# Fitting a minibinder to a charged helix and strand

How do you grip a protein surface where small nonpolar patches lie among long, charged side chains? At this site, a helix presents several alanines flanked by lysines, glutamates and an arginine, and a neighboring strand adds charges of both signs. A binder has to cover the nonpolar parts while offering those charges something in exchange for the water it displaces.

Our target is a DUF2188 domain-containing protein from Actinomycetes, possibly a single domain of the full protein.

Here is the target sequence: MSQPPVETYYENGKWKDKVEGKERAFKTFETKAEAQAAGRERAKELETEHIIKNMDGKISEKKSYGNDPRPPKGSRG

And here is our starting design, a helical minibinder of 79 residues: MKLKIDLSKFSPGELSDKDMMRLLDEMVAAMMKNGLSEKEAGKVLISKEFAKEMRKLEKDPTQAGIKNFVRNIQKLLNQ

This is the structural model for those sequences.
């Protein structure tokens, strides 16, 4: 089973991070940049996606930190 | 410690969310090249001092802002 993504989002004048499916944000910040850094580290811990949303709630960017099935580039035969 | 970041990979104007994601990846990679473990680099990224510099960068989200950000984080790590 895959871990739920970590979302960085805007709510009530603050930038917040939560694990999708949880009721509460685990971090709240004044700026998007702060929340983005914290959300990234949590997504890495959980080996899941980090999703960044605009103020309007639309996804701006996302990045996977663990469930990427790509083979290593330096792997040879 | 010297944190080398290739600014040519970032937007020449105002930084996007993609640029910010790249910056964080590059900062961790640079710290690890300087001998920090991934755990140690992650601890830096969530520190109050790092957050303070991120707040400054958000107010000047350009390549010049990145230069100041990297320099100030480097100073923190060298104290």
């Amino acid at each position: 089973m895959s871990q739920p993504p970590v979302e960085t989002y805007y709510e009530n004048g603050k930038w917040k991070d939560k694990v999708e499916g949880k009721e509460r944000a685990f971090k709240t910040f004044e700026t998007k940049a702060e929340a983005q850094a914290a959300g990234r580290e949590r997504a890495k811990e959980l080996e899941t996606e980090h999703i960044i949303k605009n103020m309007d709630g639309k996804i701006s960017e996302k990045k996977s930190y663990g469930n990427d099935p790509r083979p290593p580039k330096g792997s040879r035969g | 410690m010297k944190l080398k970041i290739d600014l040519s990979k970032f937007s020449p104007g105002e930084l996007s969310d993609k640029d910010m994601m790249r910056l964080l990846d590059e900062m961790v990679a640079a710290m690890m090249k300087n001998g920090l473990s991934e755990k140690e680099a992650g601890k830096v990224l969530i520190s109050k001092e790092f957050a303070k510099e991120m707040r400054k960068l958000e107010k000047d989200p350009t390549q010049a802002g990145i230069k100041n950000f990297v320099r100030n984080i480097q100073k923190l790590l060298n104290q």

The binder's first helix reaches both the target's helix and its strands, while its second and third helices meet the target mainly along that same helix. All the structures and binding effects we discuss are computed, and none is measured. We take one swap at a time, always making it in the best design so far.

## 1. D17Q

After D17Q, the binder is predicted to bind more loosely. D17, in the binder's first helix, forms a salt bridge with target K32 and hydrogen bonds with target Q36 and S60. Glutamine still hydrogen bonds to K32 and Q36, but the salt bridge and the S60 bond disappear, and packing shifts around binder L24, L45 and I46. Glutamine is both neutral and longer, so either difference could be responsible. We keep the aspartate.

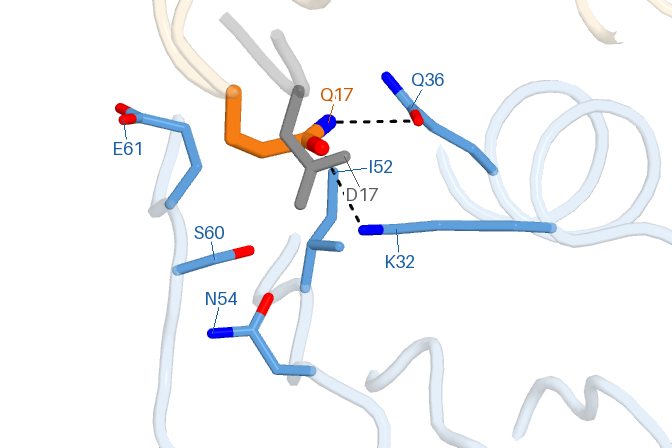
D17Q near target K32, Q36, S60 and E61, with the old side chain in gray, the new one in orange and target residues in blue. Only one of the repeated predictions is pictured each time, with dashes for its possible hydrogen bonds; a bond that most other predictions lack is treated as absent in the text.

## 2. D25R

Here is the call for D25R: predicted binding is sharply down. Farther along the binder's first helix, D25 forms salt bridges with target R40 and K63, linking the target's helix and strand. With arginine, the binder can no longer be placed reliably, so we have no new contacts to read. A positive side chain between two positive neighbors probably turns attraction into repulsion. D25 stays.

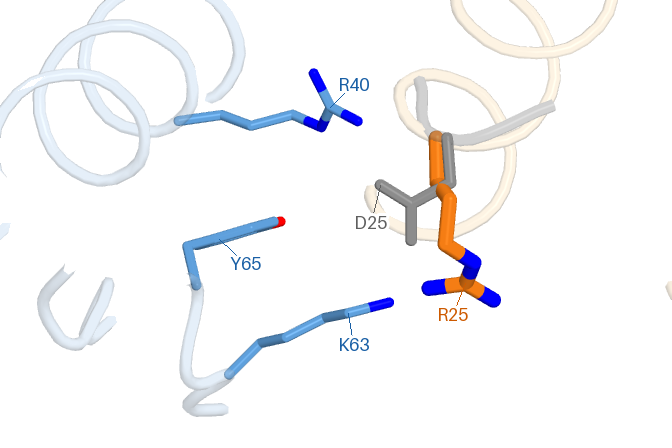
D25R laid onto the earlier design's pose, beside target R40, K63 and Y65.

## 3. R71K

Given R71K, the model would expect binding that is essentially unaltered. This position is in the binder's fourth helix, and neither arginine nor lysine makes a lasting contact with the target. The swap also preserves the positive charge, so the interface presumably has little to respond to. We continue with the starting design.

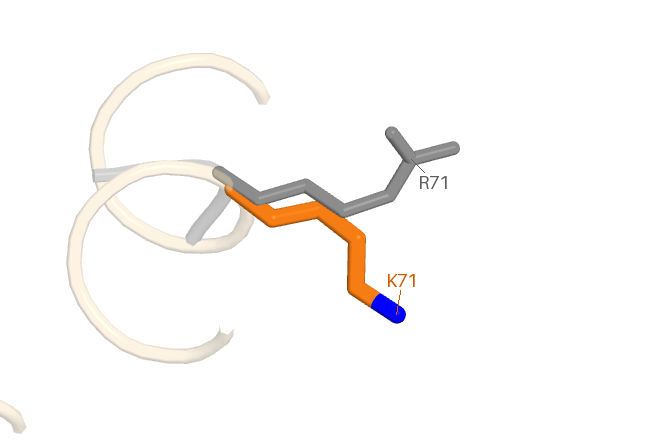
R71K, with no target residue close enough to be drawn.

## 4. L45H

L45H: a much worse binder, by prediction. In the binder's second helix, L45 rests against target R40 and E41. Remember that these charged residues have hydrocarbon stems, which a leucine can cover. The histidine variant yields no trustworthy arrangement of the complex, so we can only infer that a flat, polar ring suits those stems poorly. We keep the leucine.

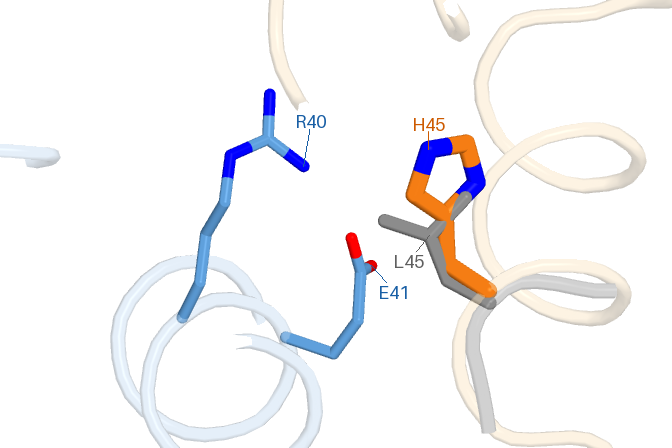
L45H beside target R40 and E41.

## 5. A51M

Benchmarked against the best design so far, the A51M variant ranks higher for predicted binding. Alanine at this position in the binder's third helix touches only target E34. Methionine keeps that contact and extends to target F29. Its flexible, sulfur-containing side chain is well suited to an aromatic neighbor, and it probably fills space that alanine leaves open. We carry A51M forward.

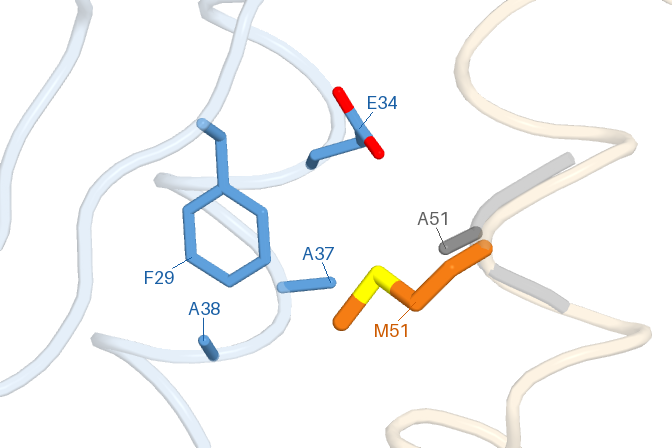
A51M with target F29, E34, A37 and A38.

## 6. R55L

After R55L, the binder is expected to bind far more loosely. One turn along the third helix, binder R55 lies against target T31 and E34 and forms a salt bridge with E34. Leucine retains only the T31 contact, and a new contact between binder V28 and target R40 does not make up the difference. The likely cost is leaving E34 without its positive partner. R55 stays.

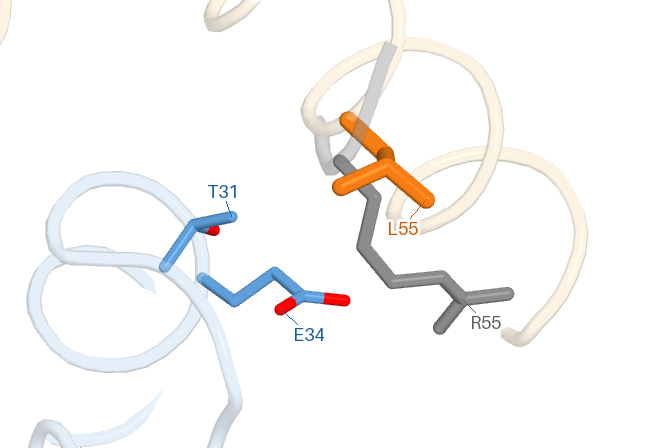
R55L next to target T31 and E34.

## 7. G42R

For G42R, the call is that predicted binding is about flat. The glycine, in the binder's second helix, only grazes target E41. Arginine lies against target E41 and K44 and makes a salt bridge with E41. Elsewhere, binder M51 gains contact with target A37, while binder E38 stops packing against K44. These changes may offset one another, or the new ion pair may be worth little in competition with water. We leave the swap behind.

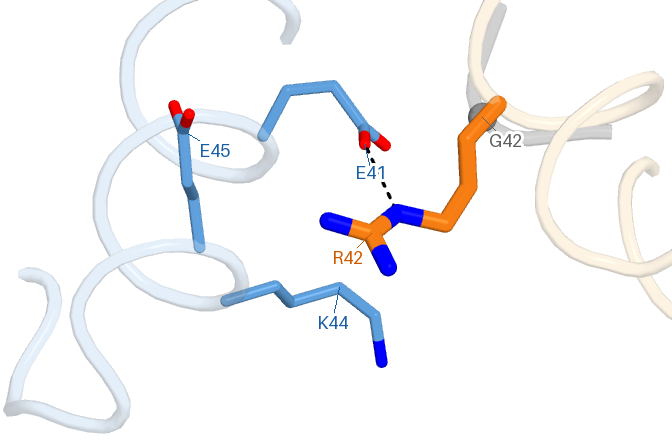
G42R alongside target E41, K44 and E45.

## 8. D25W

Given D25W, the model would expect greatly diminished binding. The binder gives up the aspartate that pairs with target R40 and K63, and no dependable binding geometry emerges for tryptophan. Aromatic rings can interact favorably with positive groups, but we see no sign of that here. Lost charge, added bulk or both could explain the result. We keep D25.

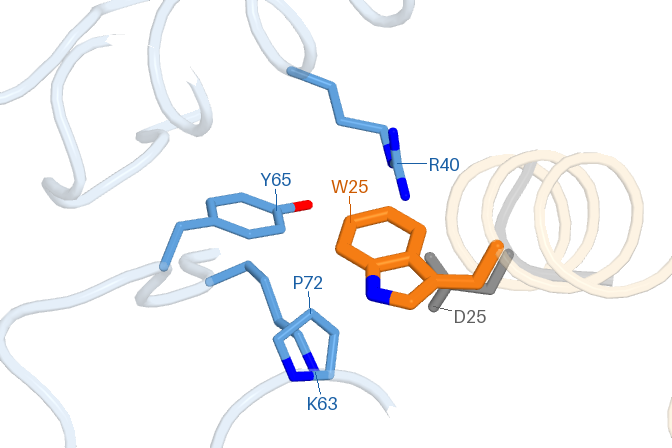
D25W with target R40, K63, Y65 and P72.

## 9. E58P

E58P: no appreciable change in predicted binding. In the best design so far, E58 of the binder's third helix touches target T31 and A33 and hydrogen bonds to the A33 backbone. Proline keeps only the packing against A33. You might expect a penalty, particularly as proline tends to disrupt helices, and the contacts do not explain its absence. With nothing gained, we stay with glutamate.

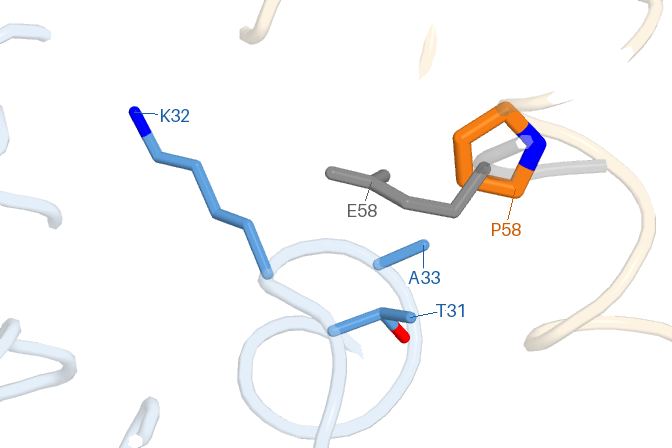
E58P beside target T31, K32 and A33.

## 10. D17E

Set against the best design so far, the D17E variant ranks lower for computed binding. Glutamate preserves the salt bridge with target K32 and the hydrogen bond to target S60, while its packing moves from S60 to target E61. Binder I46 and E58 even gain contacts, so the contacts alone do not account for the drop. But glutamine and glutamate are each one methylene longer than aspartate, and both fare worse, which suggests that a short reach matters. D17 stays.

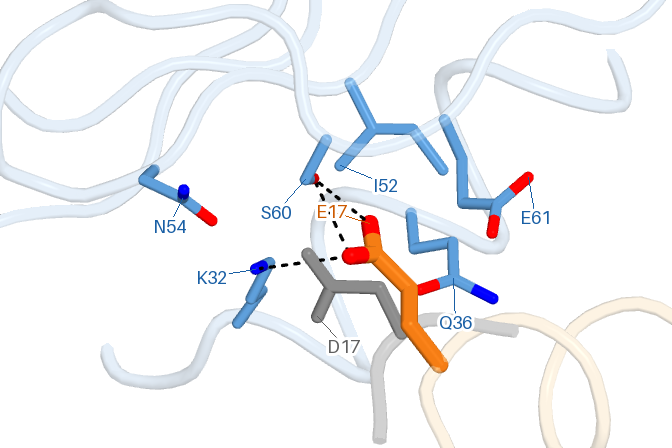
D17E among target K32, Q36, S60 and E61.

## 11. D25V

After D25V, the binder is predicted to hold on much more weakly. Valine has no way to replace the salt bridges to target R40 and K63, and the binder's placement is again too uncertain to interpret. Because valine is small, excess bulk becomes a less convincing common explanation at this position than the missing carboxylate. We discard the swap.

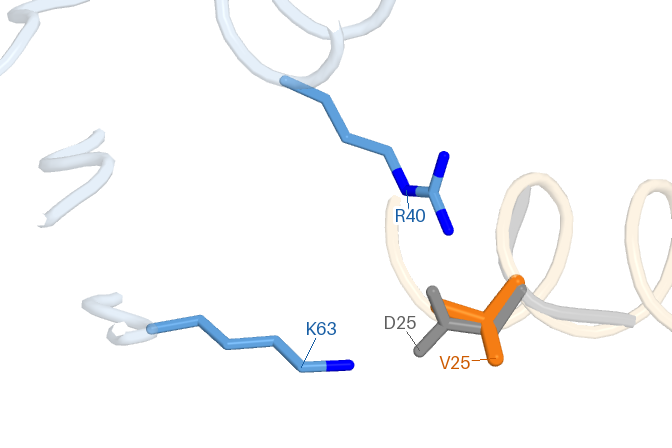
D25V laid onto the earlier design's pose, near target R40 and K63.

## 12. M20E

Here is the call for M20E: modelled binding is a long way down. M20, in the binder's first helix, only brushes target A33 and Q36, and glutamate does the same. Elsewhere, binder E58 loses its hydrogen bond to the target's A33 backbone, which seems too little to explain so large a fall. Perhaps the new charge is partly shielded from water with no partner to balance it. We do not take this swap.

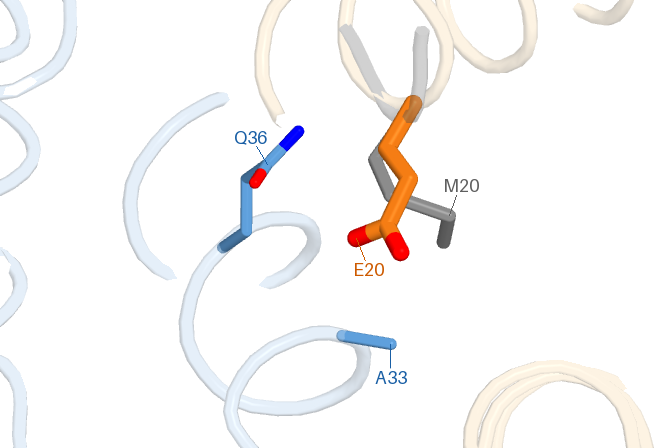
M20E near target A33 and Q36.

## 13. L24Q

Given L24Q, the model would expect binding that is severely diminished. L24, in the binder's first helix, covers target A37 and R40. Glutamine packs against target Q36 and A37 and hydrogen bonds to the target backbone at A33 and A37. Binder L45 gains a contact, but binder D17 and K18 lose packing against the target's strand. A helical backbone already has hydrogen bonding partners, so the new bonds probably repay little of the cost of burying an amide. We keep the leucine.

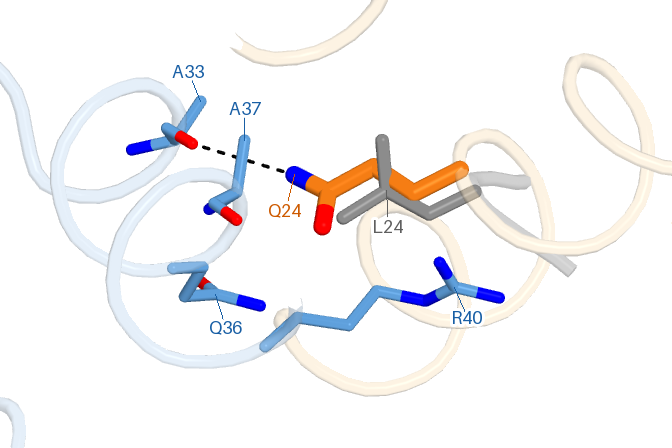
L24Q with target A33, Q36, A37 and R40.

## 14. M20I

M20I: a better binder, according to the prediction. Where methionine only skims target A33 and Q36, isoleucine settles against Q36. It keeps the position nonpolar, and its branched side chain has less freedom to lose on binding, which may make for a snugger fit at lower cost. We carry M20I forward together with A51M.

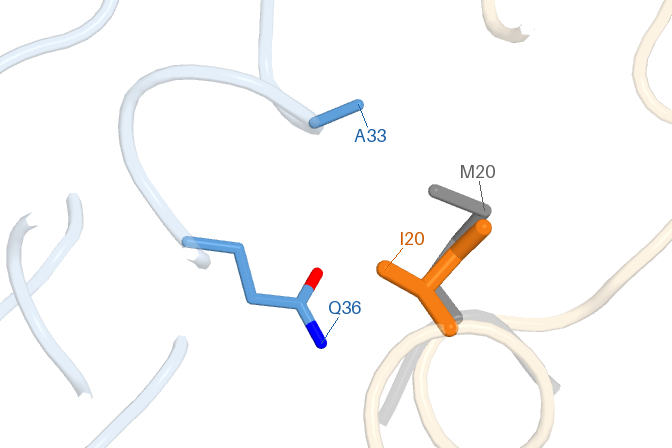
M20I near target A33 and Q36.

## 15. D25S

Compared with the best design so far, the D25S variant ranks far lower for predicted binding. Serine hydrogen bonds to target K63, but the salt bridges to target R40 and K63 are gone. We have now seen positive, aromatic, small nonpolar and small polar replacements all do badly here. The simplest inference is that this position needs its negative charge, and D25 stays.

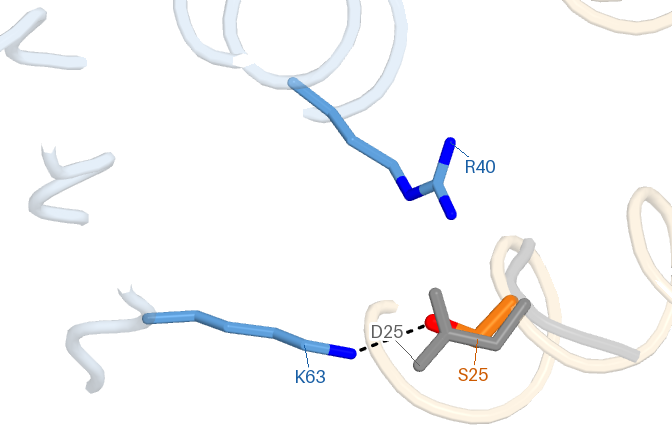
D25S beside target R40 and K63.

## 16. I20W

After I20W, the binder is expected to bind more loosely. Tryptophan trades isoleucine's contact with target Q36 for one with target A33. Packing is also lost between binder D17 and target K32, binder M51 and target A38, and binder M54 and target E34. Such scattered losses suggest that the large ring nudges the surfaces out of fit. We keep the isoleucine.

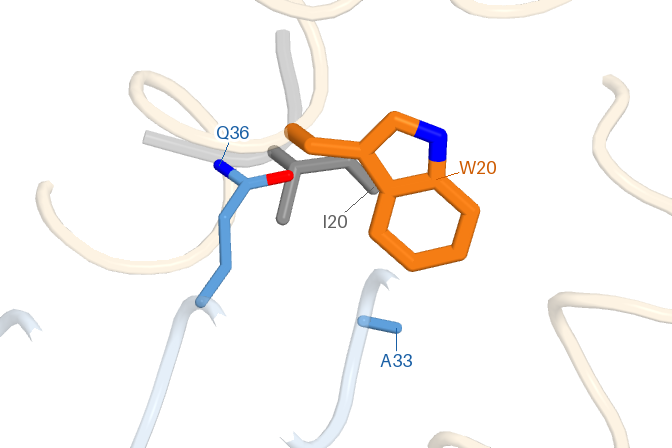
I20W near target A33 and Q36.

## 17. M51H

The call for M51H is that computed binding is down. In the best design so far, binder M51 touches target F29, E34 and A38. Histidine keeps F29 and E34 but misses A38. Binder E58 also loses its packing against target A33 and its hydrogen bonds to the target backbone. A rigid, polar ring probably follows this patch less well than a flexible, nonpolar chain. M51 stays.

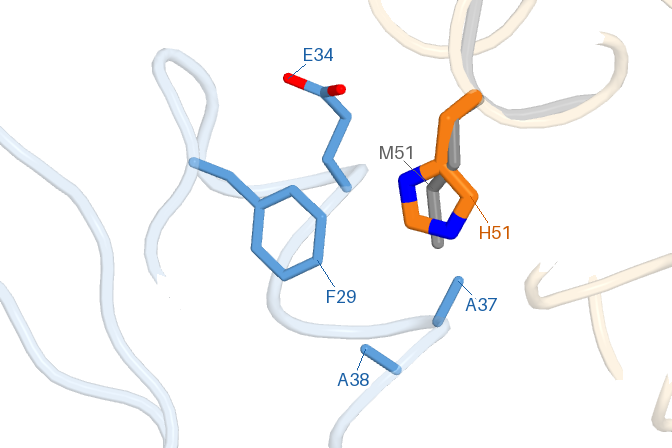
M51H with target F29, E34, A37 and A38.

## 18. E58D

Given E58D, the model would expect improved binding. Both acids touch target T31 and A33 and hydrogen bond to the backbone of target K32 and A33, though aspartate no longer packs against K32. This is the start of the target's helix, where free backbone NH groups welcome a carboxylate. No added contact explains the gain. Since proline does about as well as glutamate, perhaps glutamate's bonds barely pay for immobilizing its longer chain, while aspartate makes them more cheaply. We carry E58D forward.

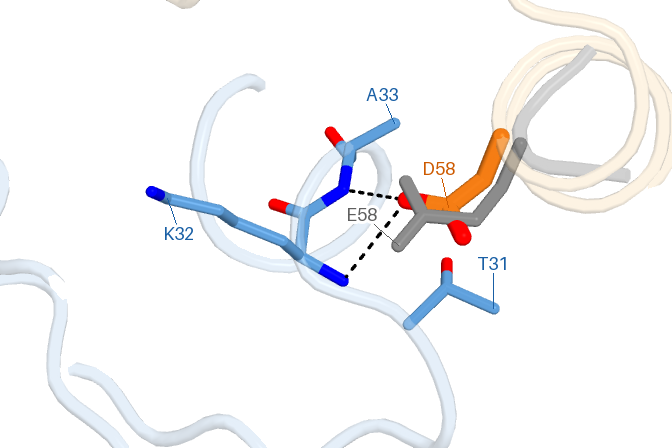
E58D beside target T31, K32 and A33.

## What this target wants from a binder

The best design overall combines M20I, A51M and E58D. It ranks far above the starting design for predicted binding, and its interface is modelled with confidence.

Here is its sequence: MKLKIDLSKFSPGELSDKDIMRLLDEMVAAMMKNGLSEKEAGKVLISKEFMKEMRKLDKDPTQAGIKNFVRNIQKLLNQ

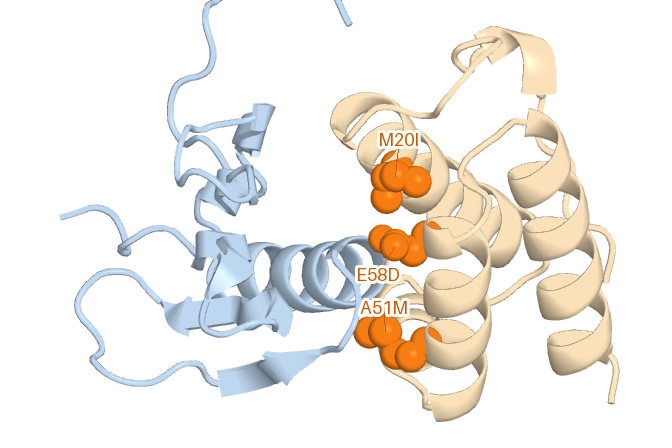
The whole final complex, with the target in pale blue, the binder in pale orange and the side chains that differ from the start as orange spheres.

The predictions favor matched charges at specific places: binder D25 between target R40 and K63, binder D17 beside target K32 and S60, and binder R55 against target E34. At binder position 58, they favor an aspartate facing the start of the target's helix. There, as at position 17, the shorter acid does better than the longer.

Among those charges, the predictions favor nonpolar side chains of moderate size. That means binder L24 over target A37 and R40, binder L45 along target E41, a compact isoleucine at binder position 20 against target Q36, and a flexible methionine at binder position 51 reaching target F29 and A38.

They argue against removing the binder's charge at 25 or 55, lengthening the side chain at 17, crowding position 20, or putting polar side chains at 20, 24, 45 or 51. An added salt bridge or hydrogen bond does not by itself improve predicted binding. The favored design keeps the key charge pairs intact and adjusts the length and shape of the side chains around them.